# Editing a nanobody against the iron donor protein CyaY

The target, CyaY from Porticoccus: MTEIGFTQLADELMLSVEDAIEGSGLDIDYESTGGVLTLTIEAENSKVIVSRQRAMSQVWLAARSGGFYLDHHDQNWRCTTTGETFEALLNRVCREQGAGEQEVFERSNG

The starting nanobody: DVQLQASGGGSVQAGGSLRLSCVASQNISIFRQLGWYRQVPGSQRERVALINKYGTFYAGSVEGRFTISRDNAKNSIYLQMNNLKPEDSAVYYCRARSSSGYWGQGTQVTVSS

Backbone model:
């Protein structure tokens, strides 16, 4: 994967997060600058940070439970340590940090 | 660079109605989200209502009583508040955002029993 191809895929992922939050109606604020997407889950004023790591062609996700790196293959982003898709991981950390039972990505397998 | 001017607050008896208005200095059609928030001293700011391309969303405590709307021609965002309760007393703020967000100054709503 080229660096241009990686950056495009990572940026598309980050835009998909913003769109998913919008469609869910969850009270999660987002701010995107310089390849870093910061989510604030207002119920607990907690943060989740998503950034592209161009040198390693990875997406990084920082949550209360830890830092997670994701690789892209087979049209999915997957956590290198847990095997979760990005969508499943984001749903899980947001739930853990006060987002409640509703998921950011509806039907996270799909 | 974007200024939001909120107005329409005041004092009202429980069961009454108020309509808040928020006028933007720019065309509001450029924003992905328009919303109303409220804050009681000593508490975190709470989102009350949101309008985006998917529709409208409300806090459970106000659903069925409050209605957010927009008028792009007037660069205005509104919050119609019906059947007001003392727990609705707060400073209300409007917000407009795309990648970054802009806040209006607050307008006080006081609901007496």
């Amino acid at each position: 994967m080229t660096e241009i191809g990686f950056t495009q895929l990572a940026d598309e992922l980050m835009l998909s997060v913003e769109d998913a939050i919008e469609g869910s109606g969850l009270d999660i604020d987002y701010e995107s600058t310089g390849g870093v997407l910061t989510l604030t889950i207002e119920a607990e004023n907690s943060k989740v940070i998503v950034s592209r790591q161009r040198a390693m062609s990875q997406v990084w996700l920082a949550a209360r439970s830890g830092g997670f790196y994701l690789d892209h293959h087979d049209q999915n982003w997957r956590c290198t340590t847990t095997g979760e898709t990005f969508e499943a991981l984001l749903n899980r950390v947001c739930r853990e940090q006060g987002a409640g039972e509703q998921e950011v990505f509806e039907r996270s397998n799909g | 660079d974007v200024q939001l001017q909120a107005s329409g607050g005041g004092s009202v008896q429980a069961g009454g109605s108020l309509r808040l208005s928020c006028v933007a200095s720019q065309n509001i059609s450029i924003f992905r989200q328009l919303g109303w928030y409220r804050q009681v001293p000593g508490s975190q700011r709470e989102r009350v209502a949101l309008i985006n391309k998917y529709g409208t969303f409300y806090a459970g405590s106000v659903e069925g009583r409050f209605t957010i709307s927009r008028d792009n021609a007037k660069n205005s965002i509104y919050l119609q508040m019906n059947n007001l309760k003392p727990e609705d007393s707060a400073v209300y703020y409007c917000r407009a955002r795309s990648s970054s967000g802009y806040w209006g100054q607050g307008t006080q709503v006081t609901v007496s029993s």

The site ran from an acidic helix on the target (E18, D19, E22, G23), through a loop (G25 to D27), into a strand (D29, Y30, E31). The nanobody, numbered sequentially along its chain, met the helix with CDR1 and CDR2, the loop with F57 and framework R47, and the strand with CDR3.

All structures and outcomes here were computed, and none was measured in a binding experiment. In each round a script edited the nanobody's best version so far, the incumbent, which was replaced only if outscored.

## CDR1 and CDR2 at the helix

Round 1 made R32L and Y54R, and scored far below the starting design. In CDR1, R32 had formed a salt bridge with the target's E18, while Y54 in CDR2 had rested on E22 and G23. The variant had no reliable pose, so the damage could not be assigned to either edit.

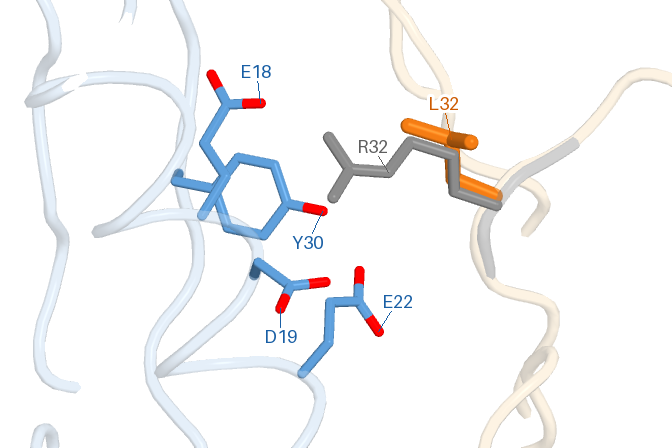
R32L on the earlier pose near E18, D19 and E22, with the old side chain gray, the new one orange and target residues blue. Only one of the repeated predictions is pictured each time, with dashes for its possible hydrogen bonds; the text goes by what most predictions agree on, which may be fewer bonds.

In round 2, N52H with K53N also fell far below the incumbent. N52 had hydrogen-bonded to the backbone of the target's E22, and K53 had paired with D19. No dependable pose emerged, plausibly because histidine is bulkier than asparagine and the new N53 had no charge to offer.

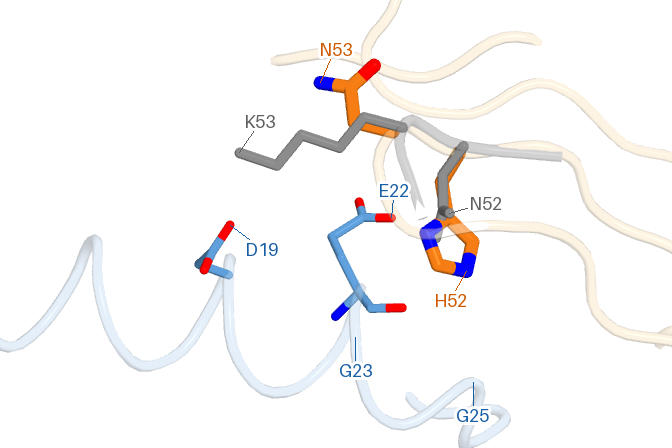
N52H and K53N on the earlier pose, near D19 and E22.

## CDR3 and the strand

Round 3 brought S98H and G101S, which scored above the incumbent and were kept. S98 had only grazed the target's Y30, and neither new CDR3 residue held a steady contact. The contacts did not explain the gain.

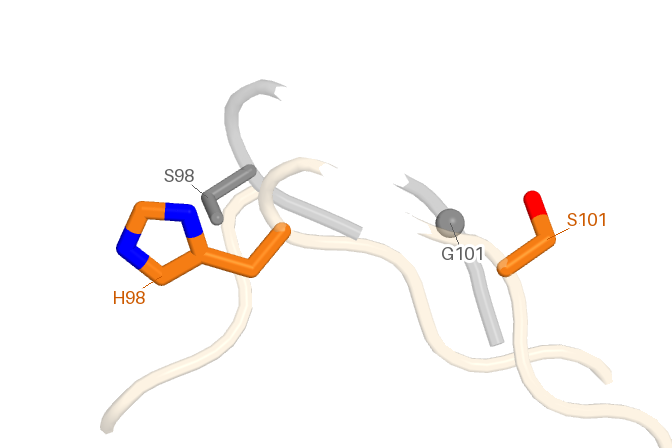
S98H and G101S, with no target residue close enough to draw.

R97K and S100E, in round 4, scored above that design and were carried forward too. Lysine kept arginine's packing against the target's Y30 and the hydrogen bond to its backbone, though another bond to Y30 went. Position 100 made no steady contact before or after. Across the interface, the nanobody's Y54 gained packing and a hydrogen bond with D19, while R32 lost its salt bridge there. Neither edit could be credited alone.

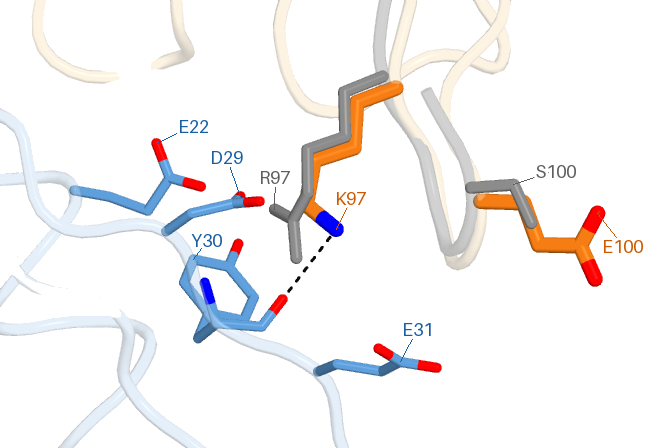
R97K and S100E, with the target's D29, Y30 and E31.

Round 5 combined S29T in CDR1 with H98G, scored above the incumbent and replaced it. Neither position engaged the target, but new salt bridges joined the nanobody's R47 to D27 and K97 to E31. Perhaps the edits let the loops settle differently, bringing these charges together.

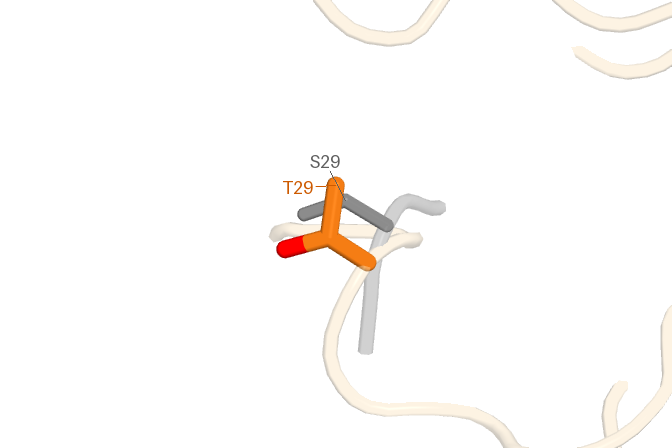
S29T, with no target residue close enough to draw.

With F57L and K97L, round 6 landed far below the incumbent. L57 still lay against the target's G25 and L97 against Y30, but lysine's backbone hydrogen bond and its bridge to E31 were gone. The nanobody's R32 and Q33 also lost packing on E22, and new contacts from Y37 and Q44 did not compensate. Losing lysine's polar tip seemed the likelier cause.

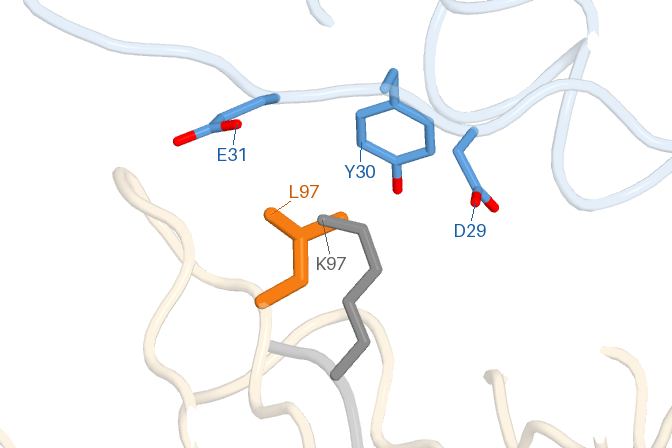
K97L beside the target's D29, Y30 and E31.

## Along the helix and strand

Round 7 tried N52L and Y54E, scoring far below the incumbent. N52's hydrogen bonds to the target's E22 vanished, as did Y54's hold on D19, E22 and G23. The nanobody took a different pose, with L52 brushing D19 and G23, and E54 just reaching R107. Leucine's side chain cannot hydrogen-bond, and the acidic helix probably repelled glutamate.

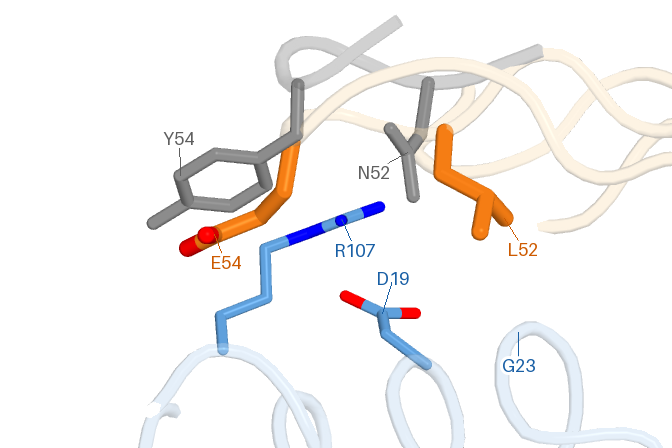
Y54E and N52L near D19, G23 and R107, with the old binder laid onto the new pose.

The score for K97E and E100S in round 8 was far below the incumbent's. The variant found no convincing pose. E100 had made no steady contact, whereas K97 had paired with the target's E31, so reversing that charge beside an acidic strand was the natural suspect.

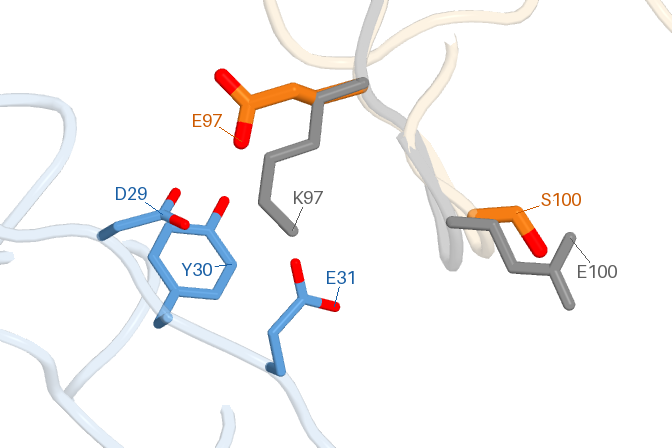
K97E and E100S on the earlier pose, near D29, Y30 and E31.

Round 9, Y54N with R95H, came in far below the incumbent. R95 in CDR3 had bridged the target's D29 and E31, a job for which histidine is short and usually uncharged. Asparagine, meanwhile, offered less surface to the helix than Y54. Either could explain why no pose held.

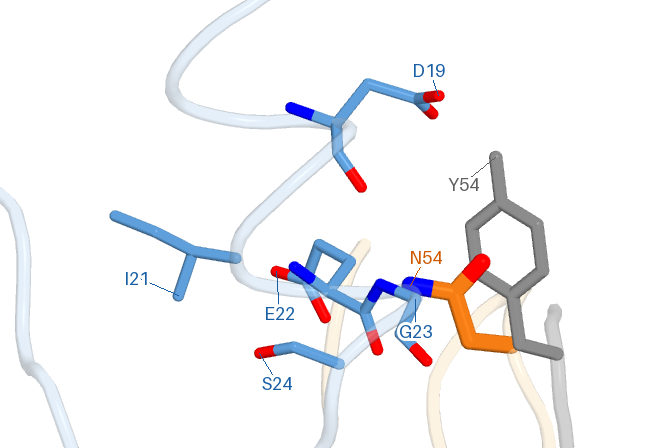
Y54N on the earlier pose, near D19, E22 and G23.

Q33A and F57Y put round 10 far below the incumbent. Q33 in CDR1 had packed against and hydrogen-bonded to the target's E22, which alanine hardly reached. The nanobody's R32 lost its hold on E22 too, and K97 switched from E31 to D29. Y57 stayed on G25 and added a hydrogen bond to the G23 backbone, so the losses around E22 looked more responsible.

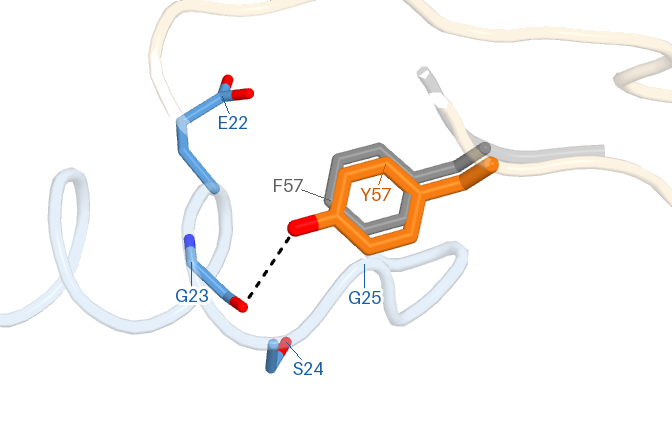
F57Y beside the target's G23 and G25.

Round 11 paired R95N with S99H and scored far below the incumbent. S99 had scarcely touched the target's E31, but R95 had formed salt bridges with it and D29. As in round 9, removing this arginine came with an unresolved pose, suggesting that the strand favored its charge and reach.

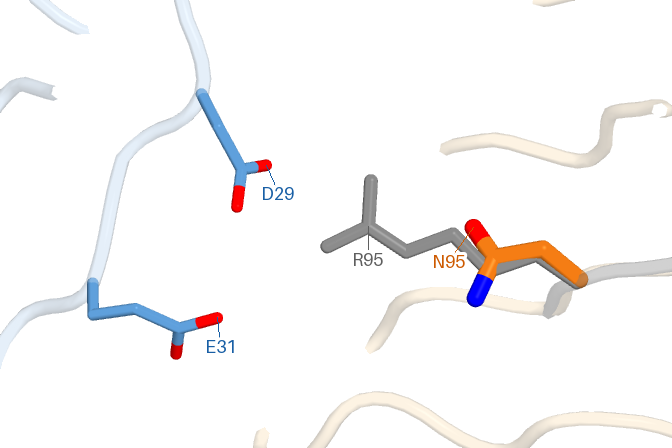
R95N on the earlier pose, near D29 and E31.

## CDR2 at the helix and loop

For round 12 the edits were N52Q and K53L, and the result was far below the incumbent. No trustworthy pose remained. Glutamine kept N52's amide but may have overshot the target's E22, and leucine could not replace K53's salt bridge to D19.

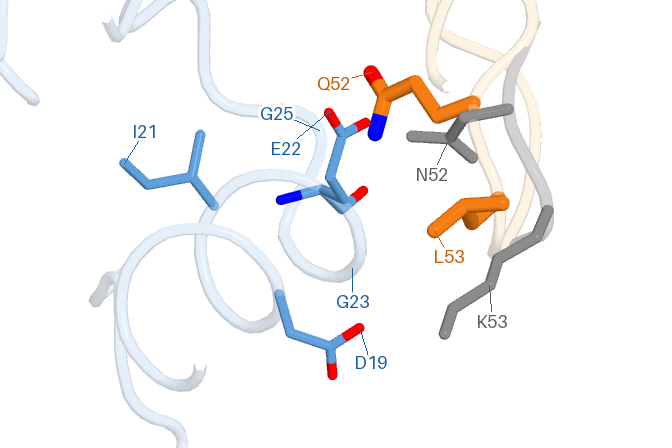
N52Q and K53L on the earlier pose, near D19 and E22.

Y54I with F57N, in round 13, scored far below the incumbent as well. Both rings had lain against target glycines, Y54 on G23 and F57 on G25. Glycine leaves backbone exposed for a flat ring to cover, and losing that fit may be why the pose became uncertain.

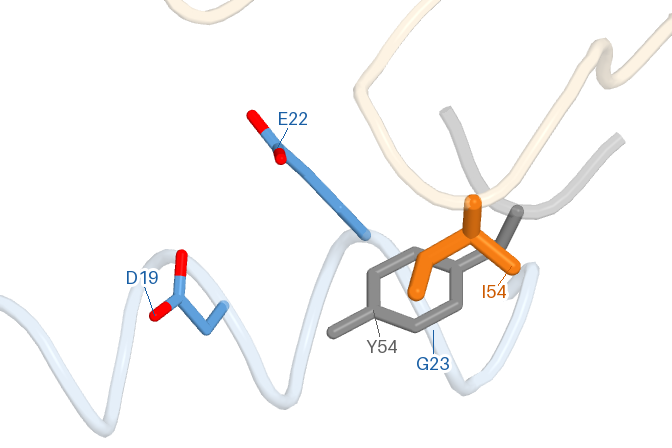
Y54I beside the target's D19, E22 and G23.

Round 14 changed the same pair with Y54T and F57D, finishing far below the incumbent. Again the pose was unreliable. Threonine was probably too short to span the target's D19 to G23, and aspartate traded the packing on G25 for a negative charge facing an acidic site.

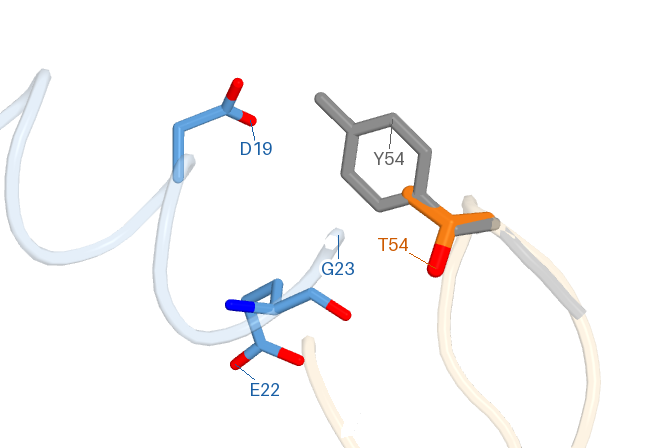
Y54T on the earlier pose, near D19, E22 and G23.

## The helix face and CDR3

In round 15, Q33E and G98A scored below the incumbent. Where Q33 had hydrogen-bonded to the target's E22, glutamate put like charges close together. The nanobody's N52 lost a hydrogen bond to E22 and R47 its bridge to D27, although K97 gained one to D29. A98 made no steady contact, pointing to repulsion as the likely cause.

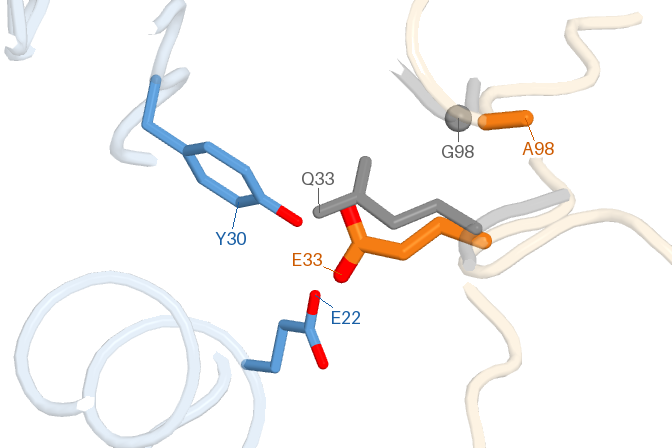
Q33E and G98A, with the target's E22 and Y30.

R32S and Y54P left round 16 far below the incumbent. R32 had by then been bridging the target's E18, D19 and E22, which a short, neutral serine cannot do. Proline removed Y54's ring and hydroxyl and may have bent CDR2. No clear pose survived.

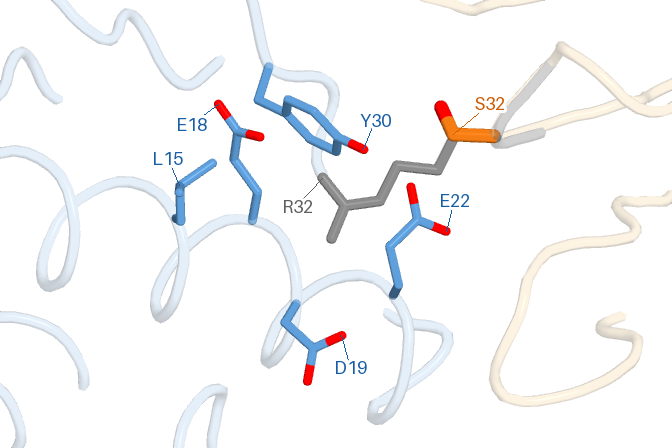
R32S on the earlier pose, near E18, D19 and E22.

Round 17 made G98A and E100G, and scored about level with the incumbent, which stayed. Neither position had a steady target contact before or after. The nanobody's R32 gained packing on Y30 and K97 a bridge to D29, to no evident benefit. Tolerance of A98 here strengthened the case against Q33E in round 15.

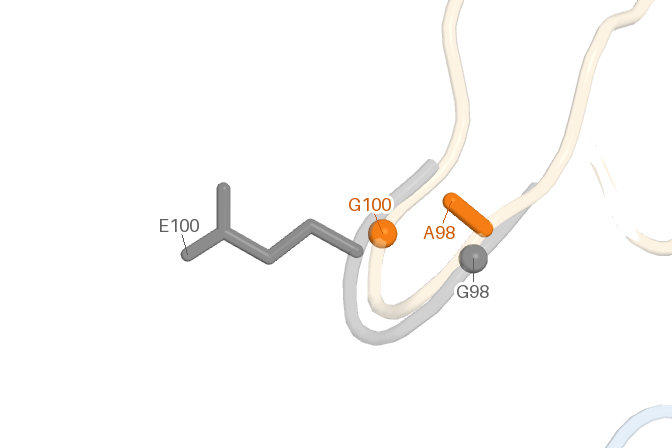
G98A and E100G, with no target residue close enough to draw.

Round 18, K53Y with Y54N, dropped far below the incumbent. K53 had held the target's D19 by a salt bridge, and Y54 by packing and a hydrogen bond. The variant lacked a credible pose, and a ring at position 53 apparently did not make up for the losses.

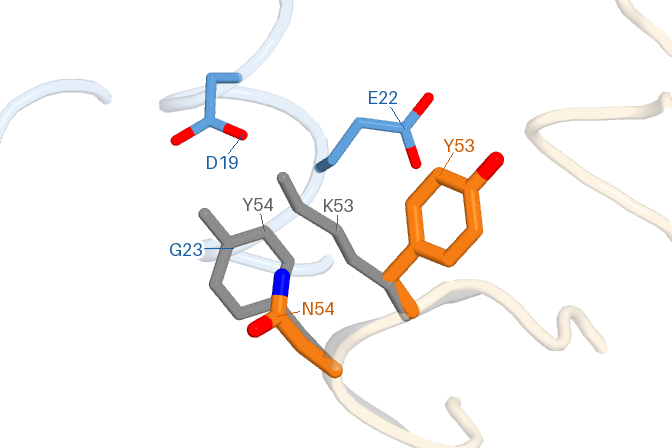
Y54N and K53Y on the earlier pose, near D19, E22 and G23.

## The whole interface

The best design came from round 5, carrying S29T, R97K, S98G, S100E and G101S relative to the start. It scored far above the starting nanobody, with a confidently predicted interface.

Its sequence: DVQLQASGGGSVQAGGSLRLSCVASQNITIFRQLGWYRQVPGSQRERVALINKYGTFYAGSVEGRFTISRDNAKNSIYLQMNNLKPEDSAVYYCRAKGSESYWGQGTQVTVSS

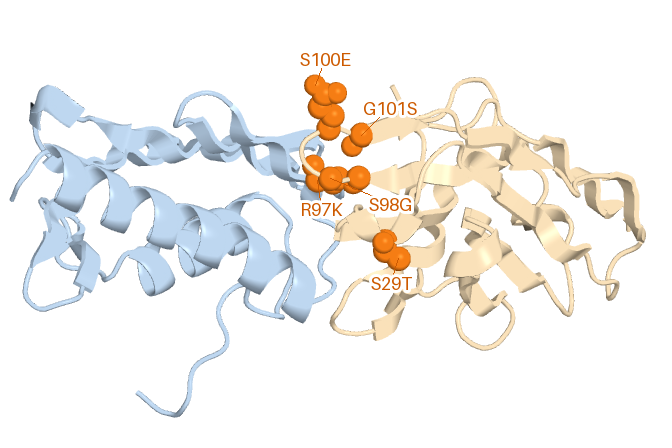
The final complex, with the target pale blue, the nanobody pale orange and side chains that differ from the start as orange spheres.

Against this target, the predictions favored long, positive side chains on the nanobody: R32 and K53 at the helix acids, R47 at D27, and R95 and K97 at the strand's D29 and E31. They also favored neutral amides, Q33 and N52, for hydrogen bonding to E22, and aromatic rings, Y54 and F57, over G23 and G25. Edits came in pairs, so these individual roles are inferences.

Positions 29, 98, 100 and 101 made no steady target contact and offered room for variation. The predictions argued against removing the positive charges, replacing the rings with smaller side chains, or placing acids at nanobody positions 33, 54, 57 or 97, where they would face an already negative surface.